The starting design was a 122-residue nanobody directed at YuzB, a UPF0349 protein from Bacillales. All structures and outcomes described here were computed, and none was tested by experiment.

Target sequence: MNPMIEFCVSNLAHGSQEARAILEKDPNLDVLEYGCLSYCGTCMESLFALVNGEVVMGETPAELVENIYTFIEENPMF

Starting nanobody: QVQLVESGGGVVQAGGSLRLSCAASGSSFTIYIMAWYRQAPGNVRRLVAAIGTIYGKTNYEDSVRGRFTISRDNAENTVSLQMNSLKPEDTAIYYCNVEAADRERGTLLDSWGQGTQVTVSS

The two are predicted to dock like this:
């Protein structure tokens, strides 16, 4: 099963869209988008996504992508 | 910016094989996805095959599945496309594509090679 990456629509508008665009090209990842992920109010100062339900943040799109891949590598699963 | 150098294209008879290679060079980048696209005359550029860094999973266009094999060498930052059982409809310019991050600038990079011609004659 591929790692699931979930983006919040509000955070995409805040700047995480560039990270989503690159991750969508990775055949190893399932990338999803939702209108609200319960974290919008608490994480609006950073770019973020959920990786298998866990929050991963970054200050730039490149940092977010790096942190997502690092999280997956450090938390190997299915 | 990541520089990409493609090689291995040429002219081959139908049923033949070719191996394309693409080497990525530069400093201060991390490559996440390597892919091959192709563009036949009068058509849009389309994905042929992609390979990710995590788990090494691959994706192929349906028309090449079972005939083409994408692989990557992380030590050399090289992606290859083994093309077997070539058909005239595989004739196209083949482009190497890399999705990477520039750690020094904090930016994402979508880099493309110059393209290599593959011509399959009947």
């Amino acid at each position: 099963m591929n790692p699931m990456i979930e983006f919040c629509v509000s955070n995409l508008a805040h700047g995480s869209q560039e990270a989503r665009a690159i991750l969508e090209k990775d055949p190893n990842l399932d990338v999803l988008e939702y209108g609200c992920l319960s974290y919008c109010g608490t994480c609006m100062e950073s770019l973020f996504a959920l990786v298998n339900g866990e929050v991963v943040m970054g200050e730039t799109p490149a940092e977010l992508v790096e942190n997502i891949y690092t999280f997956i590598e450090e938390n190997p699963m299915f | 910016q990541v520089q990409l150098v493609e090689s291995g294209g040429g002219v081959v008879q139908a049923g033949g094989s070719l191996r394309l290679s693409c080497a990525a060079s530069g400093s201060s980048f991390t490559i996440y996805i390597m892919a091959w696209y192709r563009q036949a005359p009068g058509n849009v550029r389309r994905l042929v095959a992609a390979i990710g860094t995590i788990y090494g999973k691959t994706n192929y266009e349906d028309s090449v599945r079972g005939r083409f094999t994408i692989s990557r060498d992380n030590a050399e930052n090289t992606v290859s496309l083994q093309m077997n059982s070539l058909k005239p409809e595989d004739t196209a310019i083949y482009y190497c594509n890399v999705e990477a991050a520039d750690r020094e600038r904090g930016t994402l990079l979508d880099s493309w090679g110059q393209g290599t011609q593959v011509t399959v004659s009947s």

Residues are numbered sequentially along each chain, without an antibody numbering scheme. The nanobody sat across a helical face of the target and the loop beside it. In CDR1, Y32 lay against target V65 and Y69, and I33 against I22, K25 and D26. CDR2 covered target P27 and N28, forming backbone hydrogen bonds to the latter, and reached Y69 and I72. From CDR3, L108 rested among target E18, I22, P61, A62 and V65, while E99 and D110 formed salt bridges with K25, and R103 with E66.

Each candidate was made from, and compared with, the best design so far, called the template.

## Candidate 1: G106R

The G106R variant was predicted to bind the target better. In CDR3, the glycine had only grazed target T60 and A62, and the arginine added a light touch on E63. A positive charge near acidic E63 and E66 may have helped, although no firm contact showed this. The variant became the template.

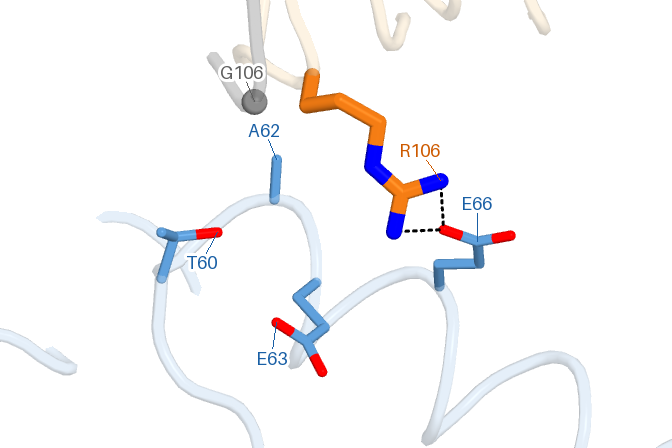
G106R beside target T60, A62, E63 and E66, with the old side chain gray, the new one orange and target residues blue. The close-ups each come from a single predicted structure, whose polar contacts are dashed; only those that persist from model to model count as bonds in the text.

## Candidate 2: I54R, E99Q, A101L

With I54R, E99Q and A101L, the modelled interaction was greatly weakened, and no reliable pose emerged. In the template, I54 had packed against target Y69 and I72, E99 had paired with K25, and A101 had made no steady contact. Losing a hydrophobic contact or a charge pair could have been costly, but the effects could not be separated. None was kept.

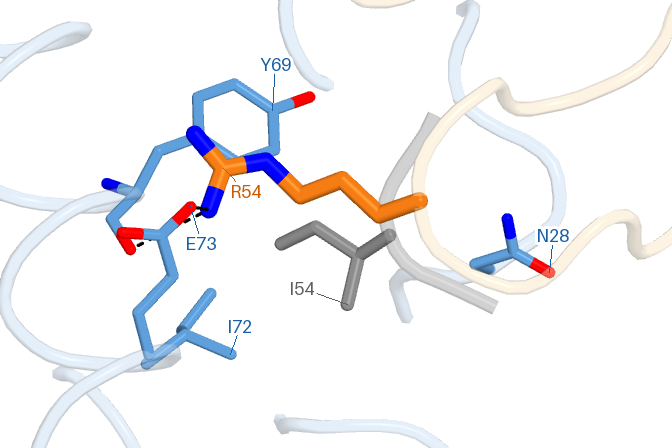
I54R with target N28, Y69, I72 and E73.

## Candidate 3: A101L

With A101L alone, predicted affinity rose sharply. Where alanine had lacked a steady partner, leucine reached from CDR3 to target A62 and E66, probably filling vacant space against the helix. In CDR2, G52 gained a backbone hydrogen bond to target N28, while T53 stopped packing on Y69. The template now carried G106R and A101L.

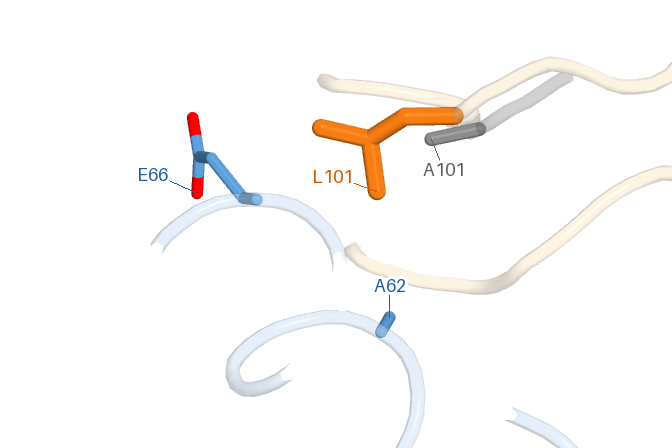
A101L with target A62 and E66.

## Candidate 4: T53S

The binder with T53S underperformed the template in the prediction. Both residues barely met target N28, and serine also brushed Y69. The backbone hydrogen bond to N28 shifted from binder G52 to I54, and K57 lost its packing on target P27. Threonine's methyl group may therefore have helped set the shape of CDR2. T53 was retained.

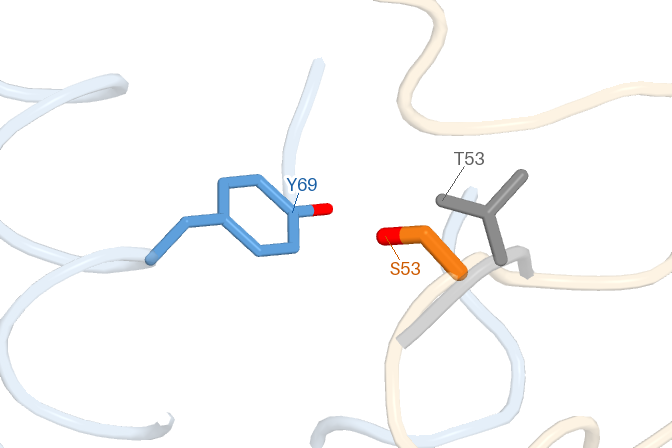
T53S with target Y69.

## Candidate 5: Y55F

After Y55F, the modelled interface was about as stable as before. Phenylalanine lay against target P3, N28 and I72 just as tyrosine had, suggesting that the ring supplied the contact and the hydroxyl added little. The template was unchanged.

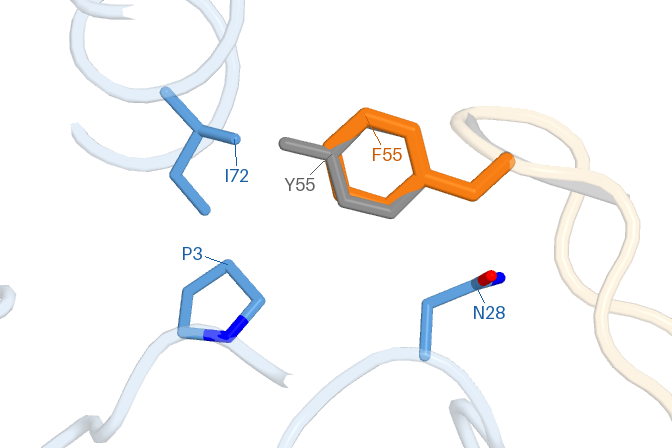
Y55F with target P3, N28 and I72.

## Candidate 6: I33V, I54L, Y55W

Taking on I33V, I54L and Y55W enhanced the binder's predicted engagement. V33 kept target K25 and D26 but gave up I22, against which binder L108 gained packing. L54 kept target N28, Y69 and E73 but released I72. W55 preserved the tyrosine's contacts with P3, N28 and I72 and added a backbone hydrogen bond to N28. The set may have seated CDR2 more snugly, though no single substitution could be credited. All three entered the template.

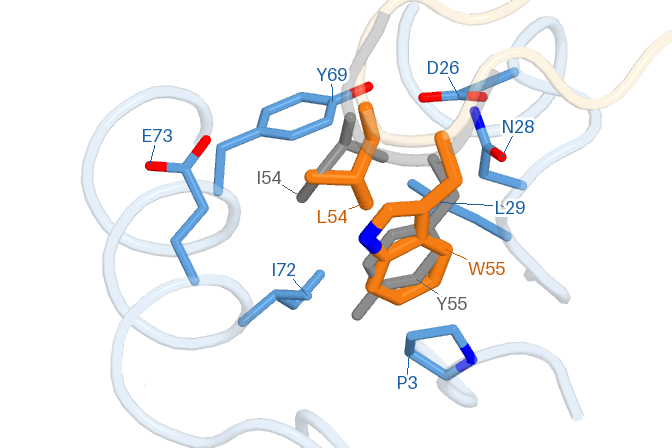
I54L and Y55W with target P3, D26, N28, L29, Y69, I72 and E73.

## Candidate 7: L54R

The L54R variant was predicted to bind less well. Arginine stayed on target Y69 and formed a salt bridge with E73, but left N28. Binder W55 gained Y69 and lost P3, and both G52 and W55 lost their backbone hydrogen bonds to N28. The new charge pair apparently did not repay the disturbance to CDR2, and L54 stayed.

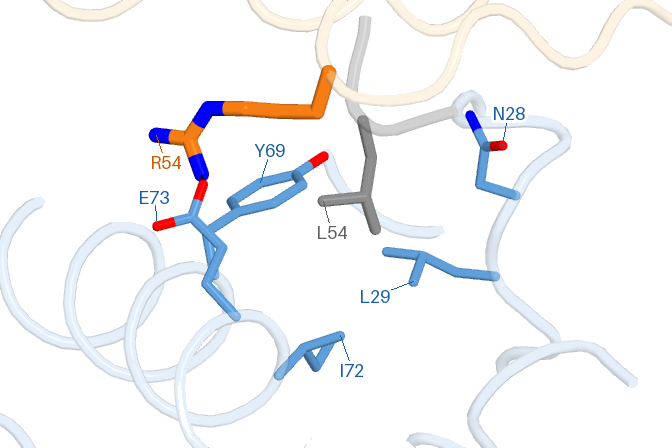
L54R with target N28, L29, Y69, I72 and E73.

## Candidate 8: V33K

In the V33K variant, the computed interaction was severely weakened, leaving no trustworthy pose. Valine had fitted against target K25 and D26. A long, charged lysine plausibly crowded this spot and repelled K25, though there were no new contacts to confirm it. V33 was retained.

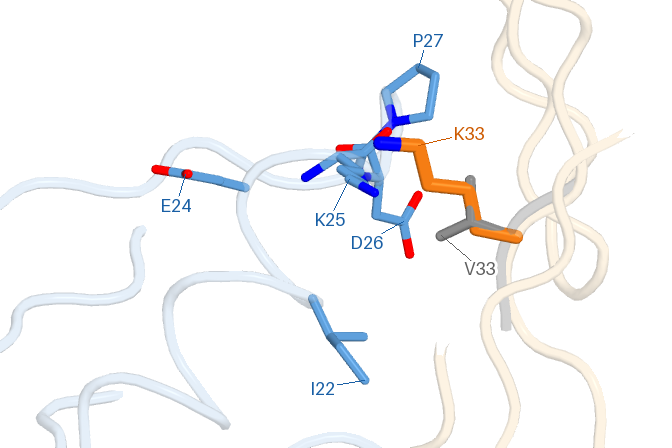
V33K laid onto the template's pose, with target I22, E24, K25, D26 and P27.

## Candidate 9: L108Q

With L108Q, expected affinity fell steeply. Glutamine still met target I22, A62 and V65 but lost the leucine's contacts with E18 and P61. A polar amide was probably a poor match for this largely nonpolar patch. Farther off, binder L54 left target E73, and W55 lost its backbone hydrogen bond to N28. The template kept L108.

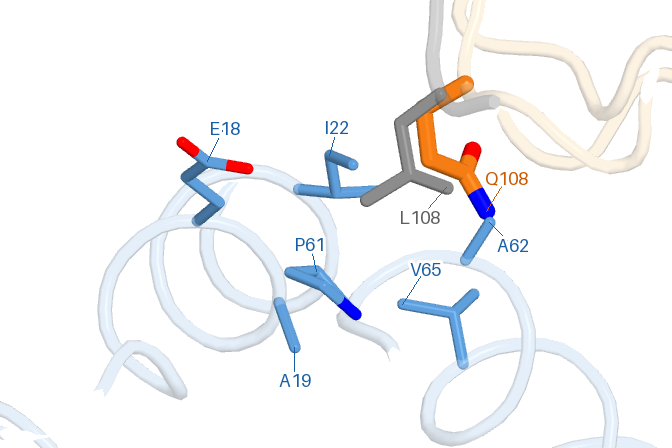
L108Q with target E18, A19, I22, P61, A62 and V65.

## Candidate 10: T107L

The binder with T107L roughly matched the template in predicted binding. Threonine and leucine alike only skimmed target A62, so the extra hydrophobic bulk seemed to find nothing to cover. The substitution was not carried forward.

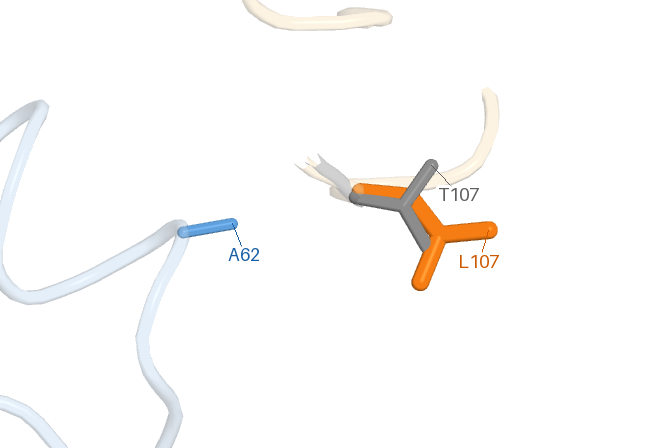
T107L with target A62.

## Candidate 11: V33P, L54Y, L108K

After V33P, L54Y and L108K, the interface was predicted to be far less stable, and the binder could not be placed with confidence. The substitutions put a backbone-constraining proline beside target K25 and D26, a bulky ring beside N28, Y69 and E73, and a charge in the patch around I22 and V65. Any of these might have been responsible, and all were dropped.

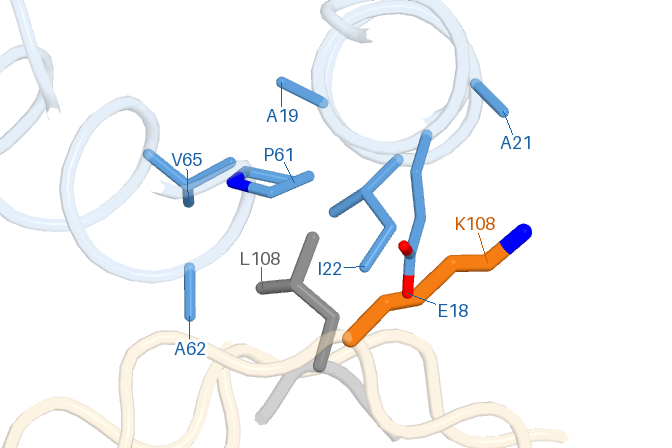
L108K laid onto the template's pose, with target E18, A19, A21, I22, P61, A62 and V65.

## Candidate 12: R106Y

Taking on R106Y left predicted engagement essentially intact. In this template, R106 formed a salt bridge with target E66. Tyrosine replaced it with a hydrogen bond to E66 and packing on E63 and E66, apparently an even exchange, so a positive charge did not seem essential here. R106 remained.

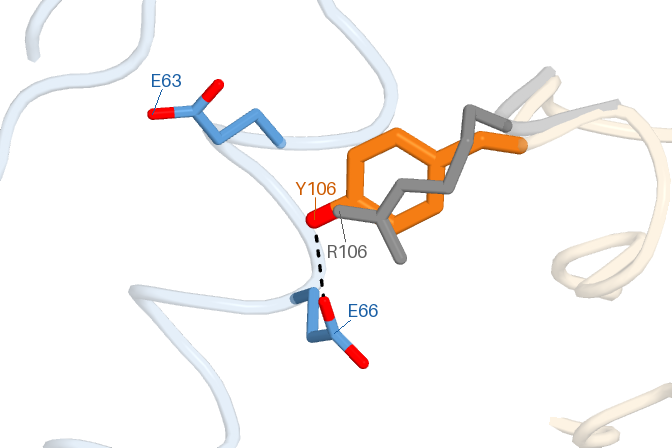
R106Y with target E63 and E66.

## Candidate 13: L54F

The L54F variant was predicted to bind far worse. Phenylalanine kept target Y69 and E73 but lost N28, and the backbone hydrogen bonds from binder G52 and W55 to N28 disappeared, as they had with arginine. Hydrophobicity alone was evidently insufficient, and the rigid ring may have displaced CDR2. The template stood.

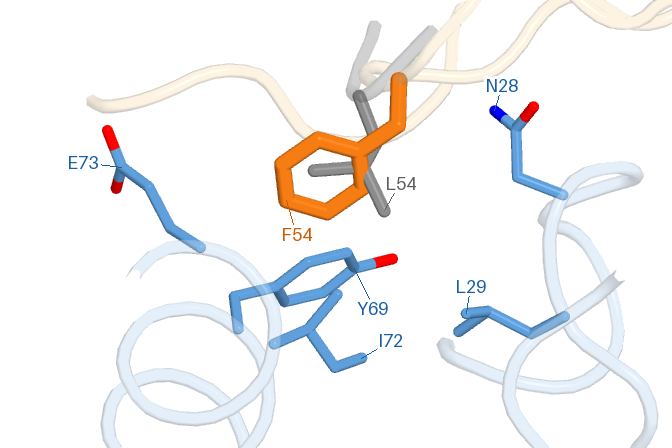
L54F with target N28, L29, Y69, I72 and E73.

## Candidate 14: V33T, L54F, L109G

With V33T, L54F and L109G, the modelled interaction was much weaker, and no dependable pose was found. Threonine brought a hydroxyl to the position facing target K25 and D26, while glycine removed a CDR3 side chain that had only brushed I22. L54F had been very costly by itself, so little could be learned about the other two. The set was discarded.

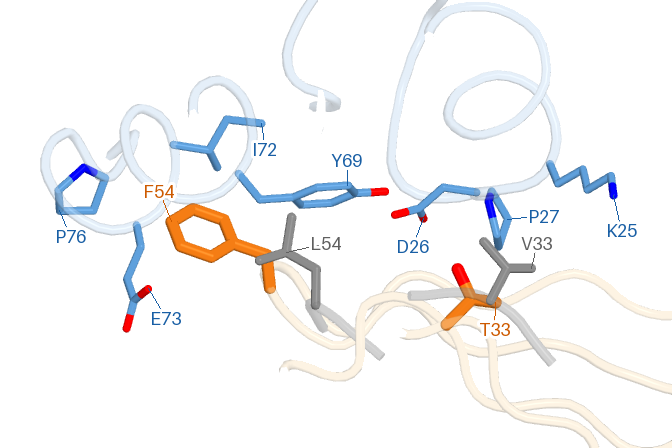
L54F and V33T with target K25, D26, P27, Y69, I72, E73 and P76.

## Candidate 15: G56N, T58I, L108W

With G56N, T58I and L108W, computed affinity dropped heavily. The CDR2 positions were marginal: N56 lost the glycine's faint contact with target N28, and position 58 traded a light touch on P27 for one on N28. W108 kept target I22 and V65 and reached Y69, but abandoned E18, P61 and A62. Binder Y32, E99 and L101 also lost packing on V65, I22 and A62, respectively. This suggested that the indole wedged the surfaces apart, although it was not tried alone. None was adopted.

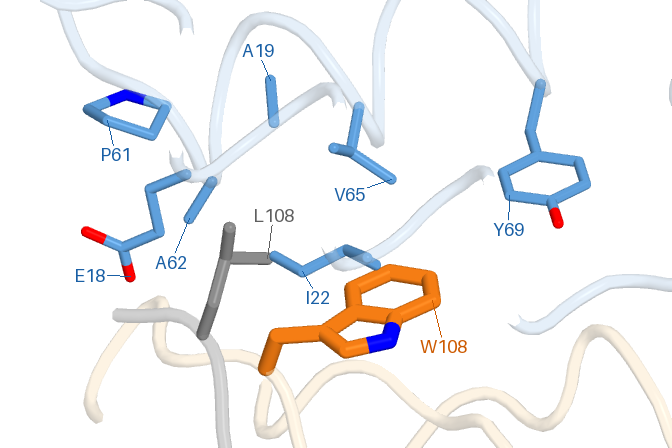
L108W with target E18, A19, I22, P61, A62, V65 and Y69.

## Candidate 16: L54W

The binder with L54W fell far short of the template in predicted binding. Like phenylalanine, tryptophan held target Y69 and E73 but not N28, and binder G52 and W55 again lost their backbone hydrogen bonds. A large ring seemed incompatible with close seating on the target loop. L54 was kept.

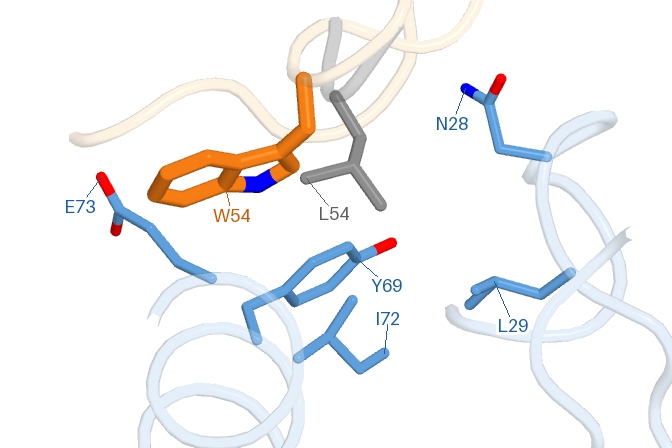
L54W with target N28, L29, Y69, I72 and E73.

## Candidate 17: G56S, E99I, R106Y

After G56S, E99I and R106Y, the modelled interface was less stable. S56 grazed target N28 as glycine had, and Y106 again hydrogen-bonded to E66. I99 still packed on target I22 and K25 but could not form the salt bridge. Binder L54 exchanged E73 for I72, and G52 and W55 lost their backbone hydrogen bonds to N28. Since R106Y alone had been neutral, the lost charge pair or the loss of glycine's flexibility was the likelier cause. The template was unchanged.

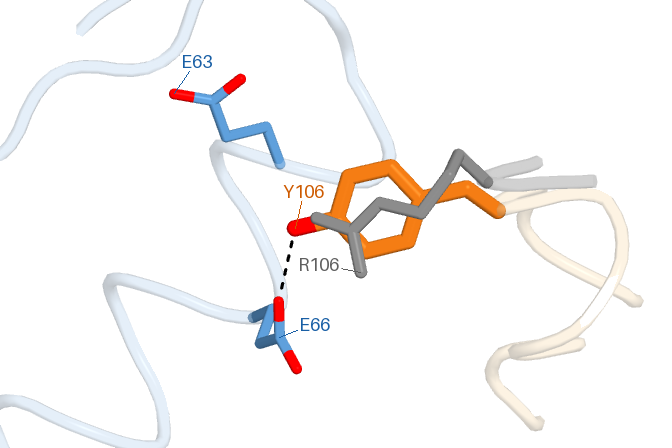
R106Y with target E63 and E66.

## Candidate 18: L54N

Taking on L54N badly impaired predicted engagement. Asparagine resembles leucine in size but is polar, and it lost the packing on target N28 and Y69, barely reaching E73. The backbone hydrogen bonds from binder G52 and W55 to N28 were lost too. Position 54 thus appeared to need both aliphatic character and a compact shape, and leucine remained.

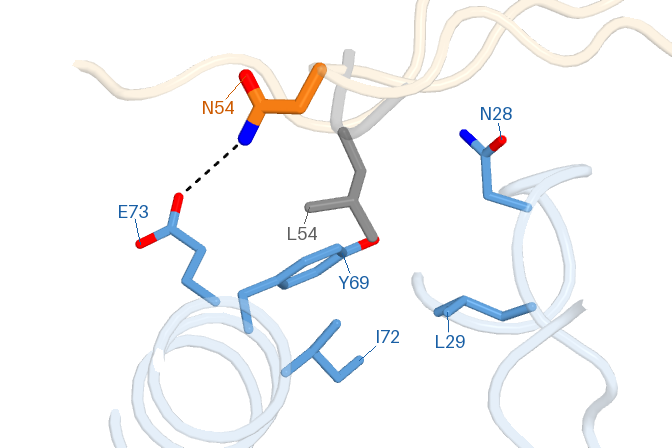
L54N with target N28, L29, Y69, I72 and E73.

## The resulting design

The best design overall was candidate 6, carrying I33V, I54L, Y55W, A101L and G106R. It had a confidently modelled interface and was predicted to bind far better than the starting nanobody.

Final sequence: QVQLVESGGGVVQAGGSLRLSCAASGSSFTIYVMAWYRQAPGNVRRLVAAIGTLWGKTNYEDSVRGRFTISRDNAENTVSLQMNSLKPEDTAIYYCNVEALDRERRTLLDSWGQGTQVTVSS

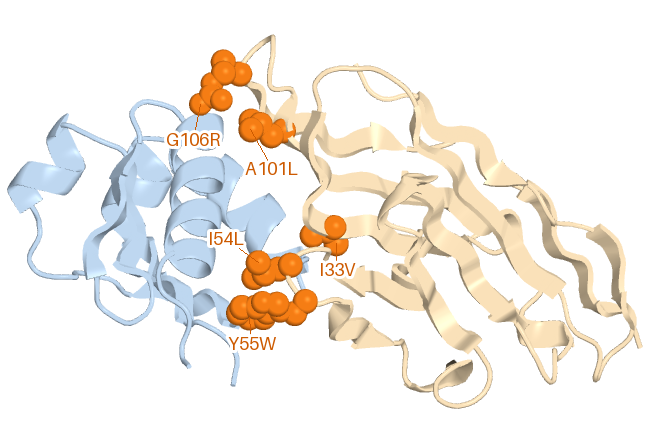
The whole final complex, with the target pale blue, the binder pale orange and the side chains that differ from the start as orange spheres.

On the target's helical face, the predictions favored leucine at binder position 108, among I22, P61, A62 and V65, and at 101, against A62 and E66. Arginine and tyrosine served about equally at 106, beside E66. Binder Y32 covered target V65 and Y69, while E99 and D110 paired with K25, although their individual contributions were not isolated. A small aliphatic residue suited position 33, next to K25 and D26.

At the target loop, the predictions favored a CDR2 that kept its backbone hydrogen bonds to N28, with threonine at 53, a branched aliphatic residue at 54 and an aromatic ring at 55 against target P3 and I72. They argued against aromatic, polar or charged replacements at 54, lysine at 33 and glutamine at 108, and offered no reward for leucine at the peripheral position 107.